The target is a helix-turn-helix transcriptional regulator from Lactobacillaceae.

Target sequence: MPDKLGSYLRELRGKESLRDVSKRTNGKISHSYISDLEKGVSRRGNKISPSPETLKVLSKVYNTDYDKLMKLAGYSDKDYKKKYVDLADDDVVMSYEGKPIPPEDLEIMRRFFRGGKNDK

Starting binder: SFYLNLGLSPRAAKILVSMIESLRRLKRRGASRREIRRAVEYYADEAEGELLINPDDVVDGVLNISESELEIVLKVAKAIYAAAQ

Modelled complex:
Amino acid sequence: MPDKLGSYLRELRGKESLRDVSKRTNGKISHSYISDLEKGVSRRGNKISPSPETLKVLSKVYNTDYDKLMKLAGYSDKDYKKKYVDLADDDVVMSYEGKPIPPEDLEIMRRFFRGGKNDK
Amino acid sequence: SFYLNLGLSPRAAKILVSMIESLRRLKRRGASRREIRRAVEYYADEAEGELLINPDDVVDGVLNISESELEIVLKVAKAIYAAAQ
Repeated sequence: MPDKLGSYLRELRGKESLRDVSKRTNGKISHSYISDLEKGVSRRGNKISPSPETLKVLSKVYNTDYDKLMKLAGYSDKDYKKKYVDLADDDVVMSYEGKPIPPEDLEIMRRFFRGGKNDK
Repeated sequence: SFYLNLGLSPRAAKILVSMIESLRRLKRRGASRREIRRAVEYYADEAEGELLINPDDVVDGVLNISESELEIVLKVAKAIYAAAQ
């Protein structure tokens, strides 16, 4: 059966090519992954579960409602809140080996994935 | 923050860790840009589009950050994998 999220993404893309959409994401989402999202399954046949950040990028590219993409992807209000725990709330801590992940370390990872300063 | 790992399956998170481990070894050896890119493309293909990455940016990242910073990236990736379990 066609996936509701995938069908909607295909409609939003319209006549624009997969490669052109990928370019508008600044290459963060490959054209093959956009194709997989539209189909609703990976090349291995597993169900696609796009991240909220992927959906945020696509909502900006397609100028469409982020919350609509989240709901079509199967995120409920309950799931959305649990998955996006407010780190200012002291009751929720992410850790590695019993220690919270420092925000500066997360920023280093983010910088790595965007080219470590694309001045070359 | 915590949002970095919400969309990754345990499988994709493990592939992320493996990729960064491979990239660390390549960086330590002084591997060429082409060798680094080949490794990135291999792991991106293994992840079947579940990793939100740009191979050109990752190659540049390997070359532009220090080895100590790449160790931190690996530490964060392992934390993401642990959280995905």

Every structure and binding effect described here comes from computation, and none has been measured.

Step 1 puts F2L, L16Y, R33E and V73W into the starting binder, and computed binding goes down sharply. Binder V73 normally sits among target I108, M109 and F112, and binder L16 against target F113. Larger aromatics may overfill this hydrophobic surface, but the variant has no reliable pose in which to check that.

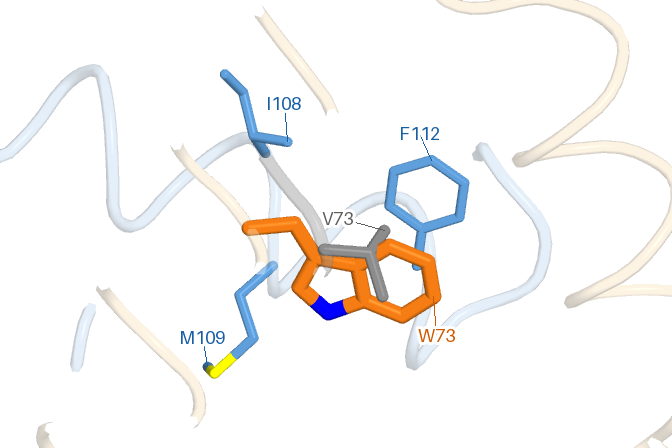
V73W beside target I108, M109 and F112, with the old side chain gray, the new one orange and target residues blue. The close-ups each come from a single predicted structure, whose polar contacts are dashed; some don't hold up in repeat predictions, and the text doesn't count them.

Step 2 tries E48A, L52I, N54G and V76A, and computed binding falls a long way. The variant cannot be placed with confidence. It lacks the E48 carboxylate that pairs with target R44 and the N54 amide that bonds to the backbone of target N26, and position 76 has less to offer target M109. Any of these could matter.

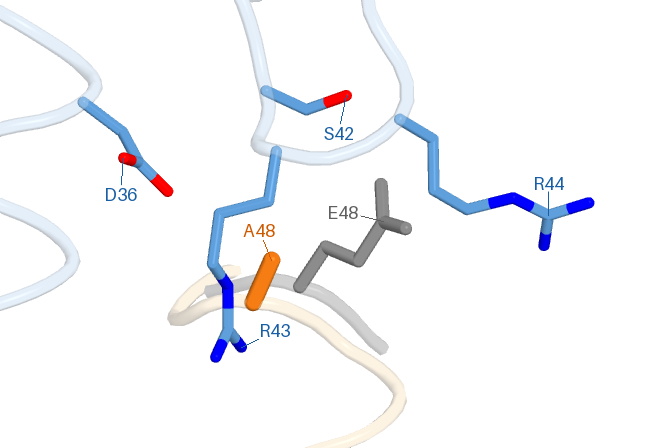
E48A, overlaid on the earlier pose, near target D36, S42, R43 and R44.

With S1E and I20M in step 3, computed binding is essentially unchanged. Binder position 1 makes no lasting contact either way. M20 reaches target F112, where isoleucine only grazes M109 and F113, but the pose shifts and binder E48 lets go of target S42, perhaps cancelling the gain.

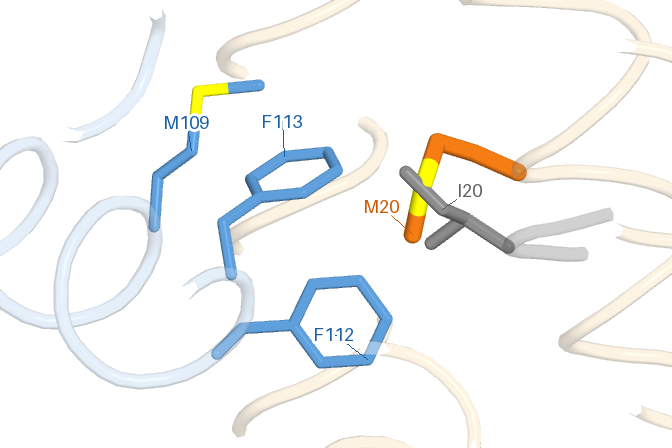
I20M with target M109, F112 and F113.

Step 4 combines E69A, I72M, K78D and A79Q, and computed binding goes down. All lie in the binder's fourth helix, where E69 pairs with target R111, I72 rests on target D105 and I108, and A79 meets target Y96 and I101. Without a dependable new pose, the cause stays open.

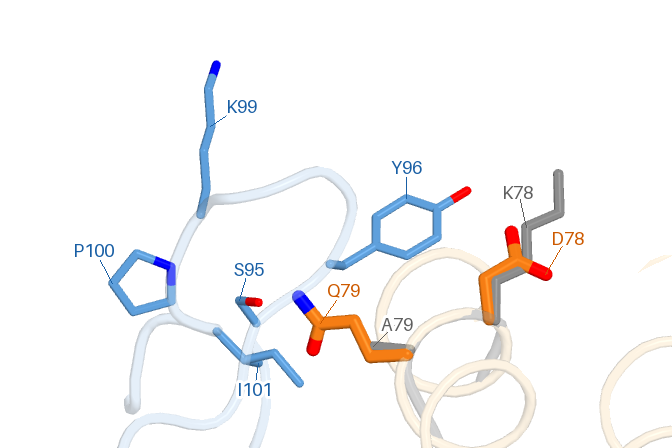
A79Q and K78D, overlaid on the earlier pose, near target Y96, K99 and I101.

G49W, I53W, V73M and A77V, in step 5, send computed binding steeply down. Each adds bulk at or near the interface, including where binder I53 meets target F113 and binder V73 meets target F112. Crowding is plausible, although no trustworthy complex emerges.

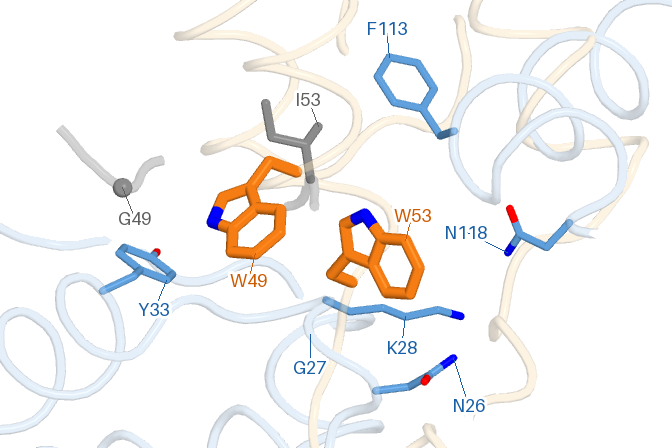
G49W and I53W, overlaid on the earlier pose, near target K28, Y33 and F113.

Step 6 brings L4F, L16I, D57S and K75N, and computed binding again drops heavily. The original L16, D57 and K75 lie against target F113, R114 and Y96 respectively, so several separate contacts are at stake. The variant's placement is too uncertain to show which suffers.

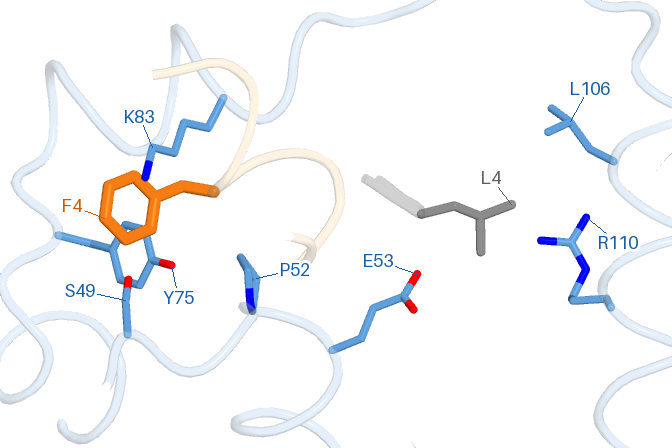
L4F, overlaid on the earlier pose, near target E53, L106 and R110.

In step 7, Y3V and A79V leave computed binding about level. Valine at binder position 79 keeps alanine's contacts with target Y96 and I101, suggesting room for a slightly larger nonpolar group. Binder position 3 loses its contact with target Y84 at no evident net cost.

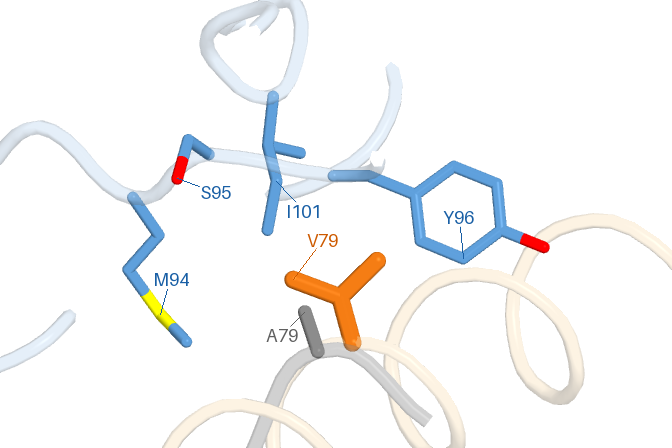
A79V with target M94, S95, Y96 and I101.

Step 8 introduces N5T, L6N, K75Q and K78R, and computed binding hardly moves. Binder position 6 leaves target K83 and Y84, and position 75 leaves target Y96. Those contacts therefore look dispensable in the starting design.

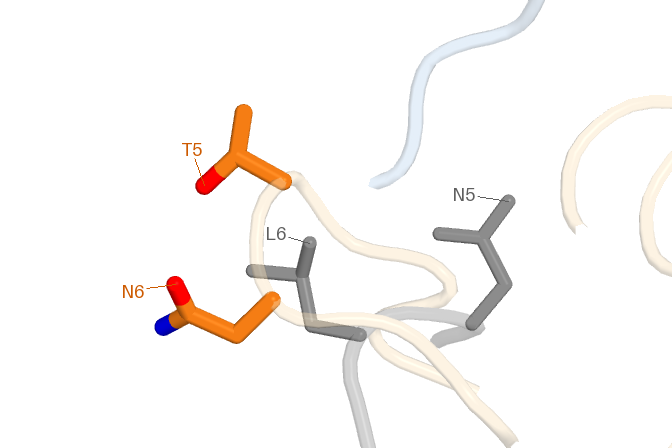
L6N and N5T, with the old binder overlaid on the new pose and no target residue near enough to draw.

After D45S and E69R in step 9, computed binding holds steady. The binder gives up salt bridges to target R43 and R111. Its R69 now has the like-charged target R111 nearby, but stays on target I108 and finds target D119 in a shifted pose, which may compensate. The starting design is still the incumbent.

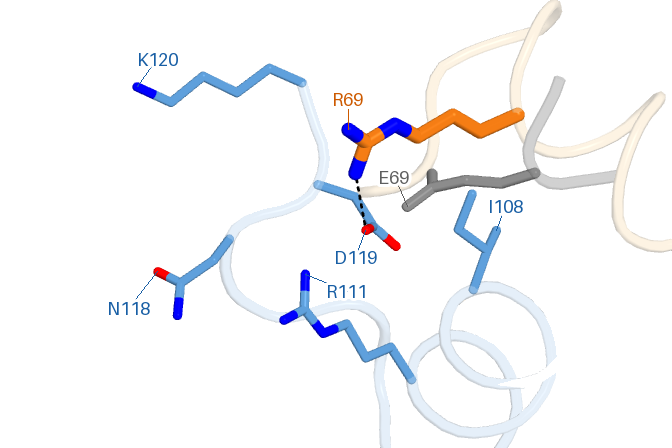
E69R with target I108, R111 and D119.

Step 10 makes the substitutions L4E, I53K, N64S and K78R, and computed binding plunges. No reliable pose results. Charges replace hydrophobic side chains near target L106 and F113, which could be costly, and the binder also loses the N64 amide that bonds to the backbone of target G115.

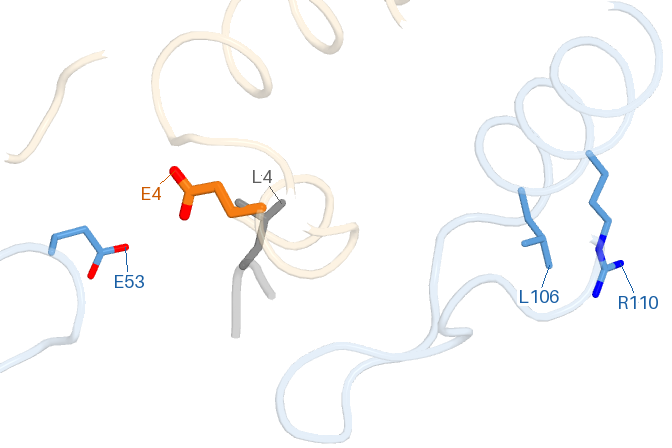
L4E with target E53, L106 and R110.

Pairing D57P with E69Q in step 11 takes computed binding far down. Binder D57, in the third helix, lies on target R114 and shares a backbone hydrogen bond with target G115. Proline has no amide hydrogen and strains helices, and position 69 has already tolerated arginine, so D57P is the likelier cause, though the new pose is unresolved.

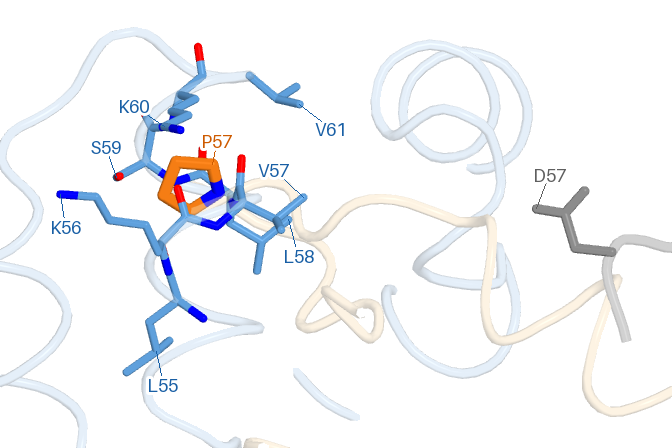
D57P, overlaid on the earlier pose, with target residues L55 through V61.

Step 12 tries F2E, Y3F, I20L and A44R, and computed binding goes up. Binder E2 forms a salt bridge with target K28, where phenylalanine only brushed target L87. Binder position 3, shedding its hydroxyl, moves from target Y84 to F113, and binder L20 settles on target F112. The binder's new R44 donates a hydrogen bond to the backbone of target G27.

Fuller cover of the two target phenylalanines and the new polar contacts could both help, but no substitution is tested alone. All four carry forward in the new incumbent.

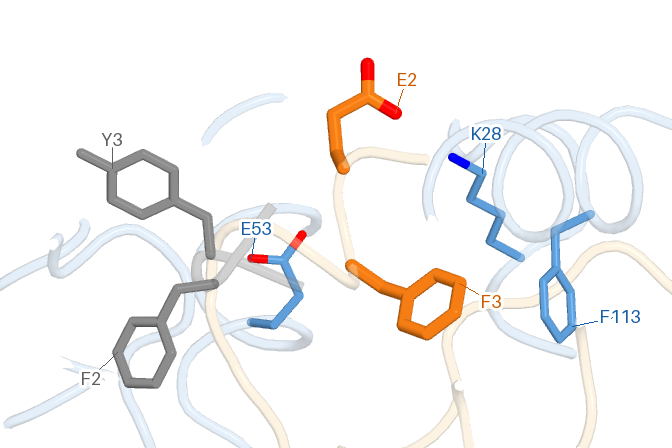
F2E and Y3F, with the old binder overlaid on the new pose, near target K28, E53 and F113.

Adding L6M and G7I in step 13 raises computed binding again. Binder M6 stays against target E53, where the incumbent's leucine now sits, and gains a backbone hydrogen bond with target L87. Whereas glycine scarcely reaches target V85, I7 nestles among target P52, Y80, Y84 and D86, and its backbone bonds to target E53.

Next door, binder L8 pairs its backbone with target V85. The loop seems to lie along the target like a short strand, possibly steadied by replacing flexible glycine with a β-branched residue. Both substitutions are kept.

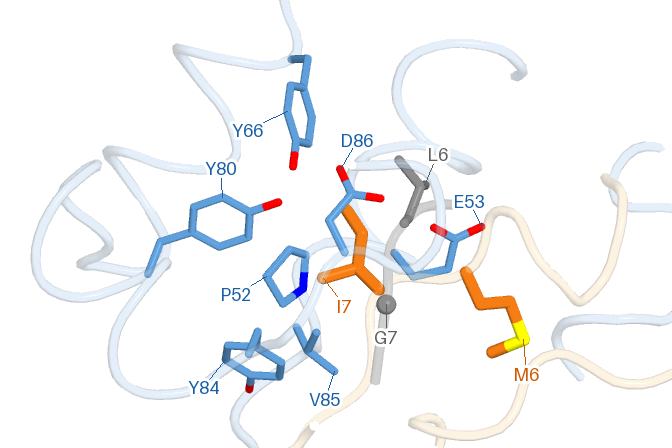
G7I and L6M with target P52, E53, Y80, Y84, V85 and D86.

Step 14 makes D45E and I65S, and computed binding rises. The longer E45 retains the salt bridge to target R43, while S65 largely withdraws from target F112 and binder I80 loses target M109. These contacts do not explain the gain. The variant becomes the incumbent.

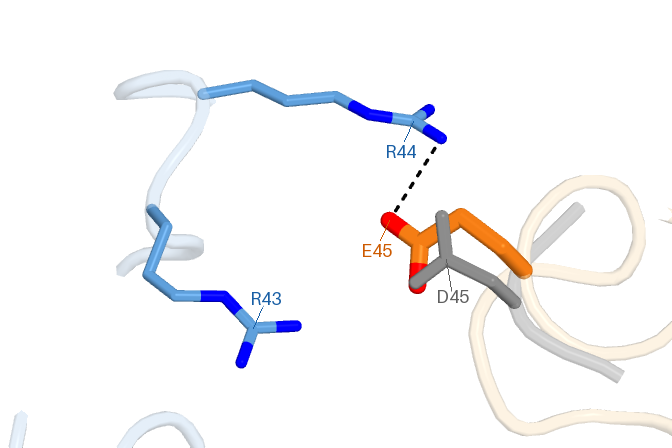
D45E with target R43 and R44.

With L4E and D60E in step 15, computed binding goes down steeply. By now binder L4 is seated against target L106, M109 and R110. Glutamate abandons that patch and ends up near the like-charged target E53, which loses its contact with binder M6 and its hydrogen bond to binder I7. Since E60 still touches target G115, position 4 is the stronger suspect.

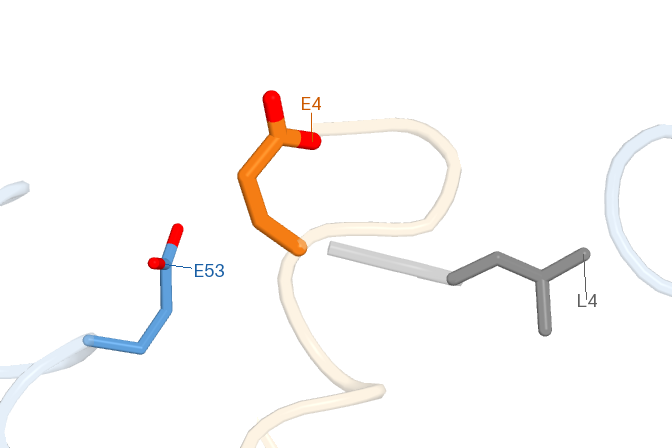
L4E near target E53, with the old binder overlaid on the new pose.

Step 16 tests L4H and M6F, and computed binding suffers a large fall. Histidine also leaves the leucine's patch, only skimming target E53 and D86. Binder F6 lies against target L87 and M109 but lacks methionine's backbone bond to L87, and binder I7 loses its bond to target E53. This fits a loop that needs leucine as an anchor, though F6 may share the blame.

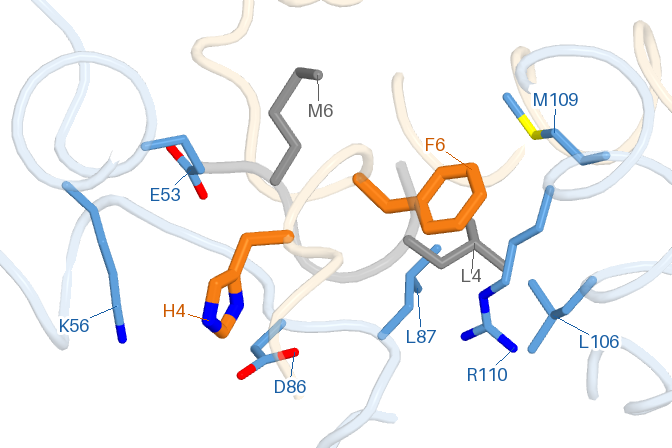
L4H and M6F, with the old binder overlaid on the new pose, near target E53, D86, L87 and M109.

E45Y and I72V, in step 17, make no real difference to computed binding. Binder Y45 trades the salt bridge with target R43 for a hydrogen bond to target R44, and the smaller V72 still reaches target D105 and I108. Both positions appear accommodating, and the incumbent stays.

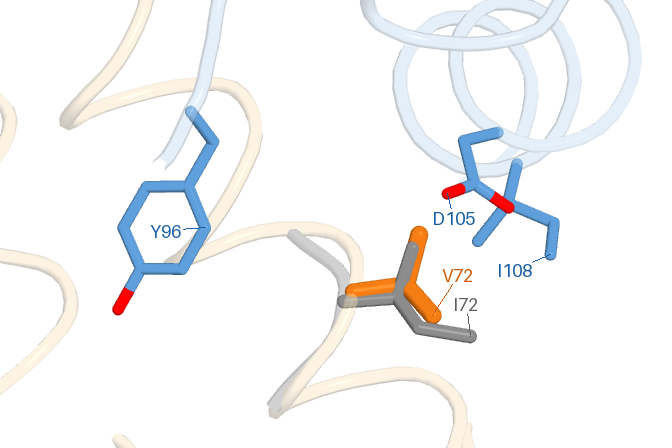
I72V with target Y96, D105 and I108.

Step 18 introduces I53T and A79G, and computed binding drops markedly. Binder T53 still meets target F113, but with less nonpolar surface, while G79 loses target Y96 and may loosen its helix. The binder's N-terminal loop suffers too, as N5 leaves target A88 and I7 loses its bond to target E53.

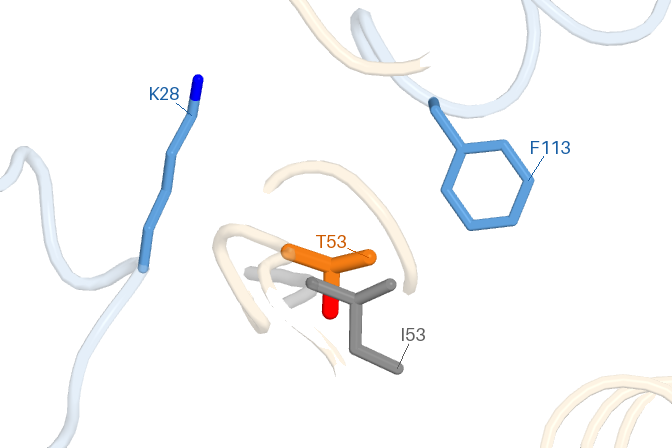
I53T with target K28 and F113.

In step 19, S9L and D57E bring computed binding down. Binder L9 lies on target Y84 as serine does, and E57 keeps target R114 while adding hydrogen bonds to target N26 and G115. Locally that looks favorable, so the cost may lie in the N-terminal loop, which again loses contacts with target A88 and E53.

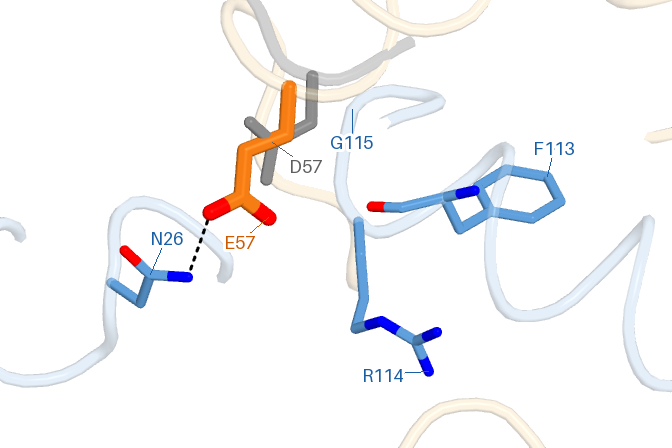
D57E with target N26, F113, R114 and G115.

The best design is therefore the incumbent from step 14, carrying F2E, Y3F, L6M, G7I, I20L, A44R, D45E and I65S. Its predicted binding is far better than that of the start, and its interface is modelled with confidence.

Final binder: SEFLNMILSPRAAKILVSMLESLRRLKRRGASRREIRRAVEYYREEAEGELLINPDDVVDGVLNSSESELEIVLKVAKAIYAAAQ

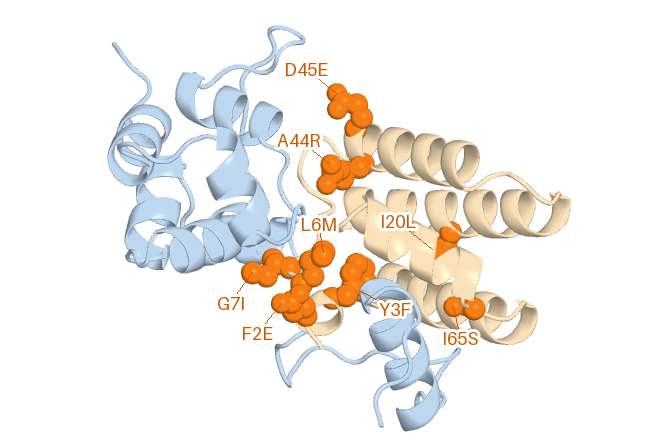
The whole final complex, with the target pale blue, the binder pale orange and side chains that differ from the start as orange spheres.

The predictions favor a binder that covers target I108, M109, F112 and F113 with well-fitted hydrophobic side chains, here F3, L16, L20, I53, V58, V62, L70, I72, V73 and V76. They also favor an N-terminal loop with leucine at 4 against target L106, M109 and R110, methionine and isoleucine at 6 and 7 beside target E53, and a backbone paired with target V85 and L87.

Polar partners complete the modelled interface: acids at binder 2 and 45 for target K28 and R43, and hydrogen-bond donors at binder 44, 54 and 64 for the target backbone. The salt bridges from binder 45 and 69 appear negotiable, and alanine or valine suits 79.

Judging from substitutions made in combination, the predictions disfavor polar residues at binder 4 and 53, extra bulk at 73, proline at 57 and glycine at 79. They also argue against new contacts that come at the expense of the loop's hold on target E53 and A88.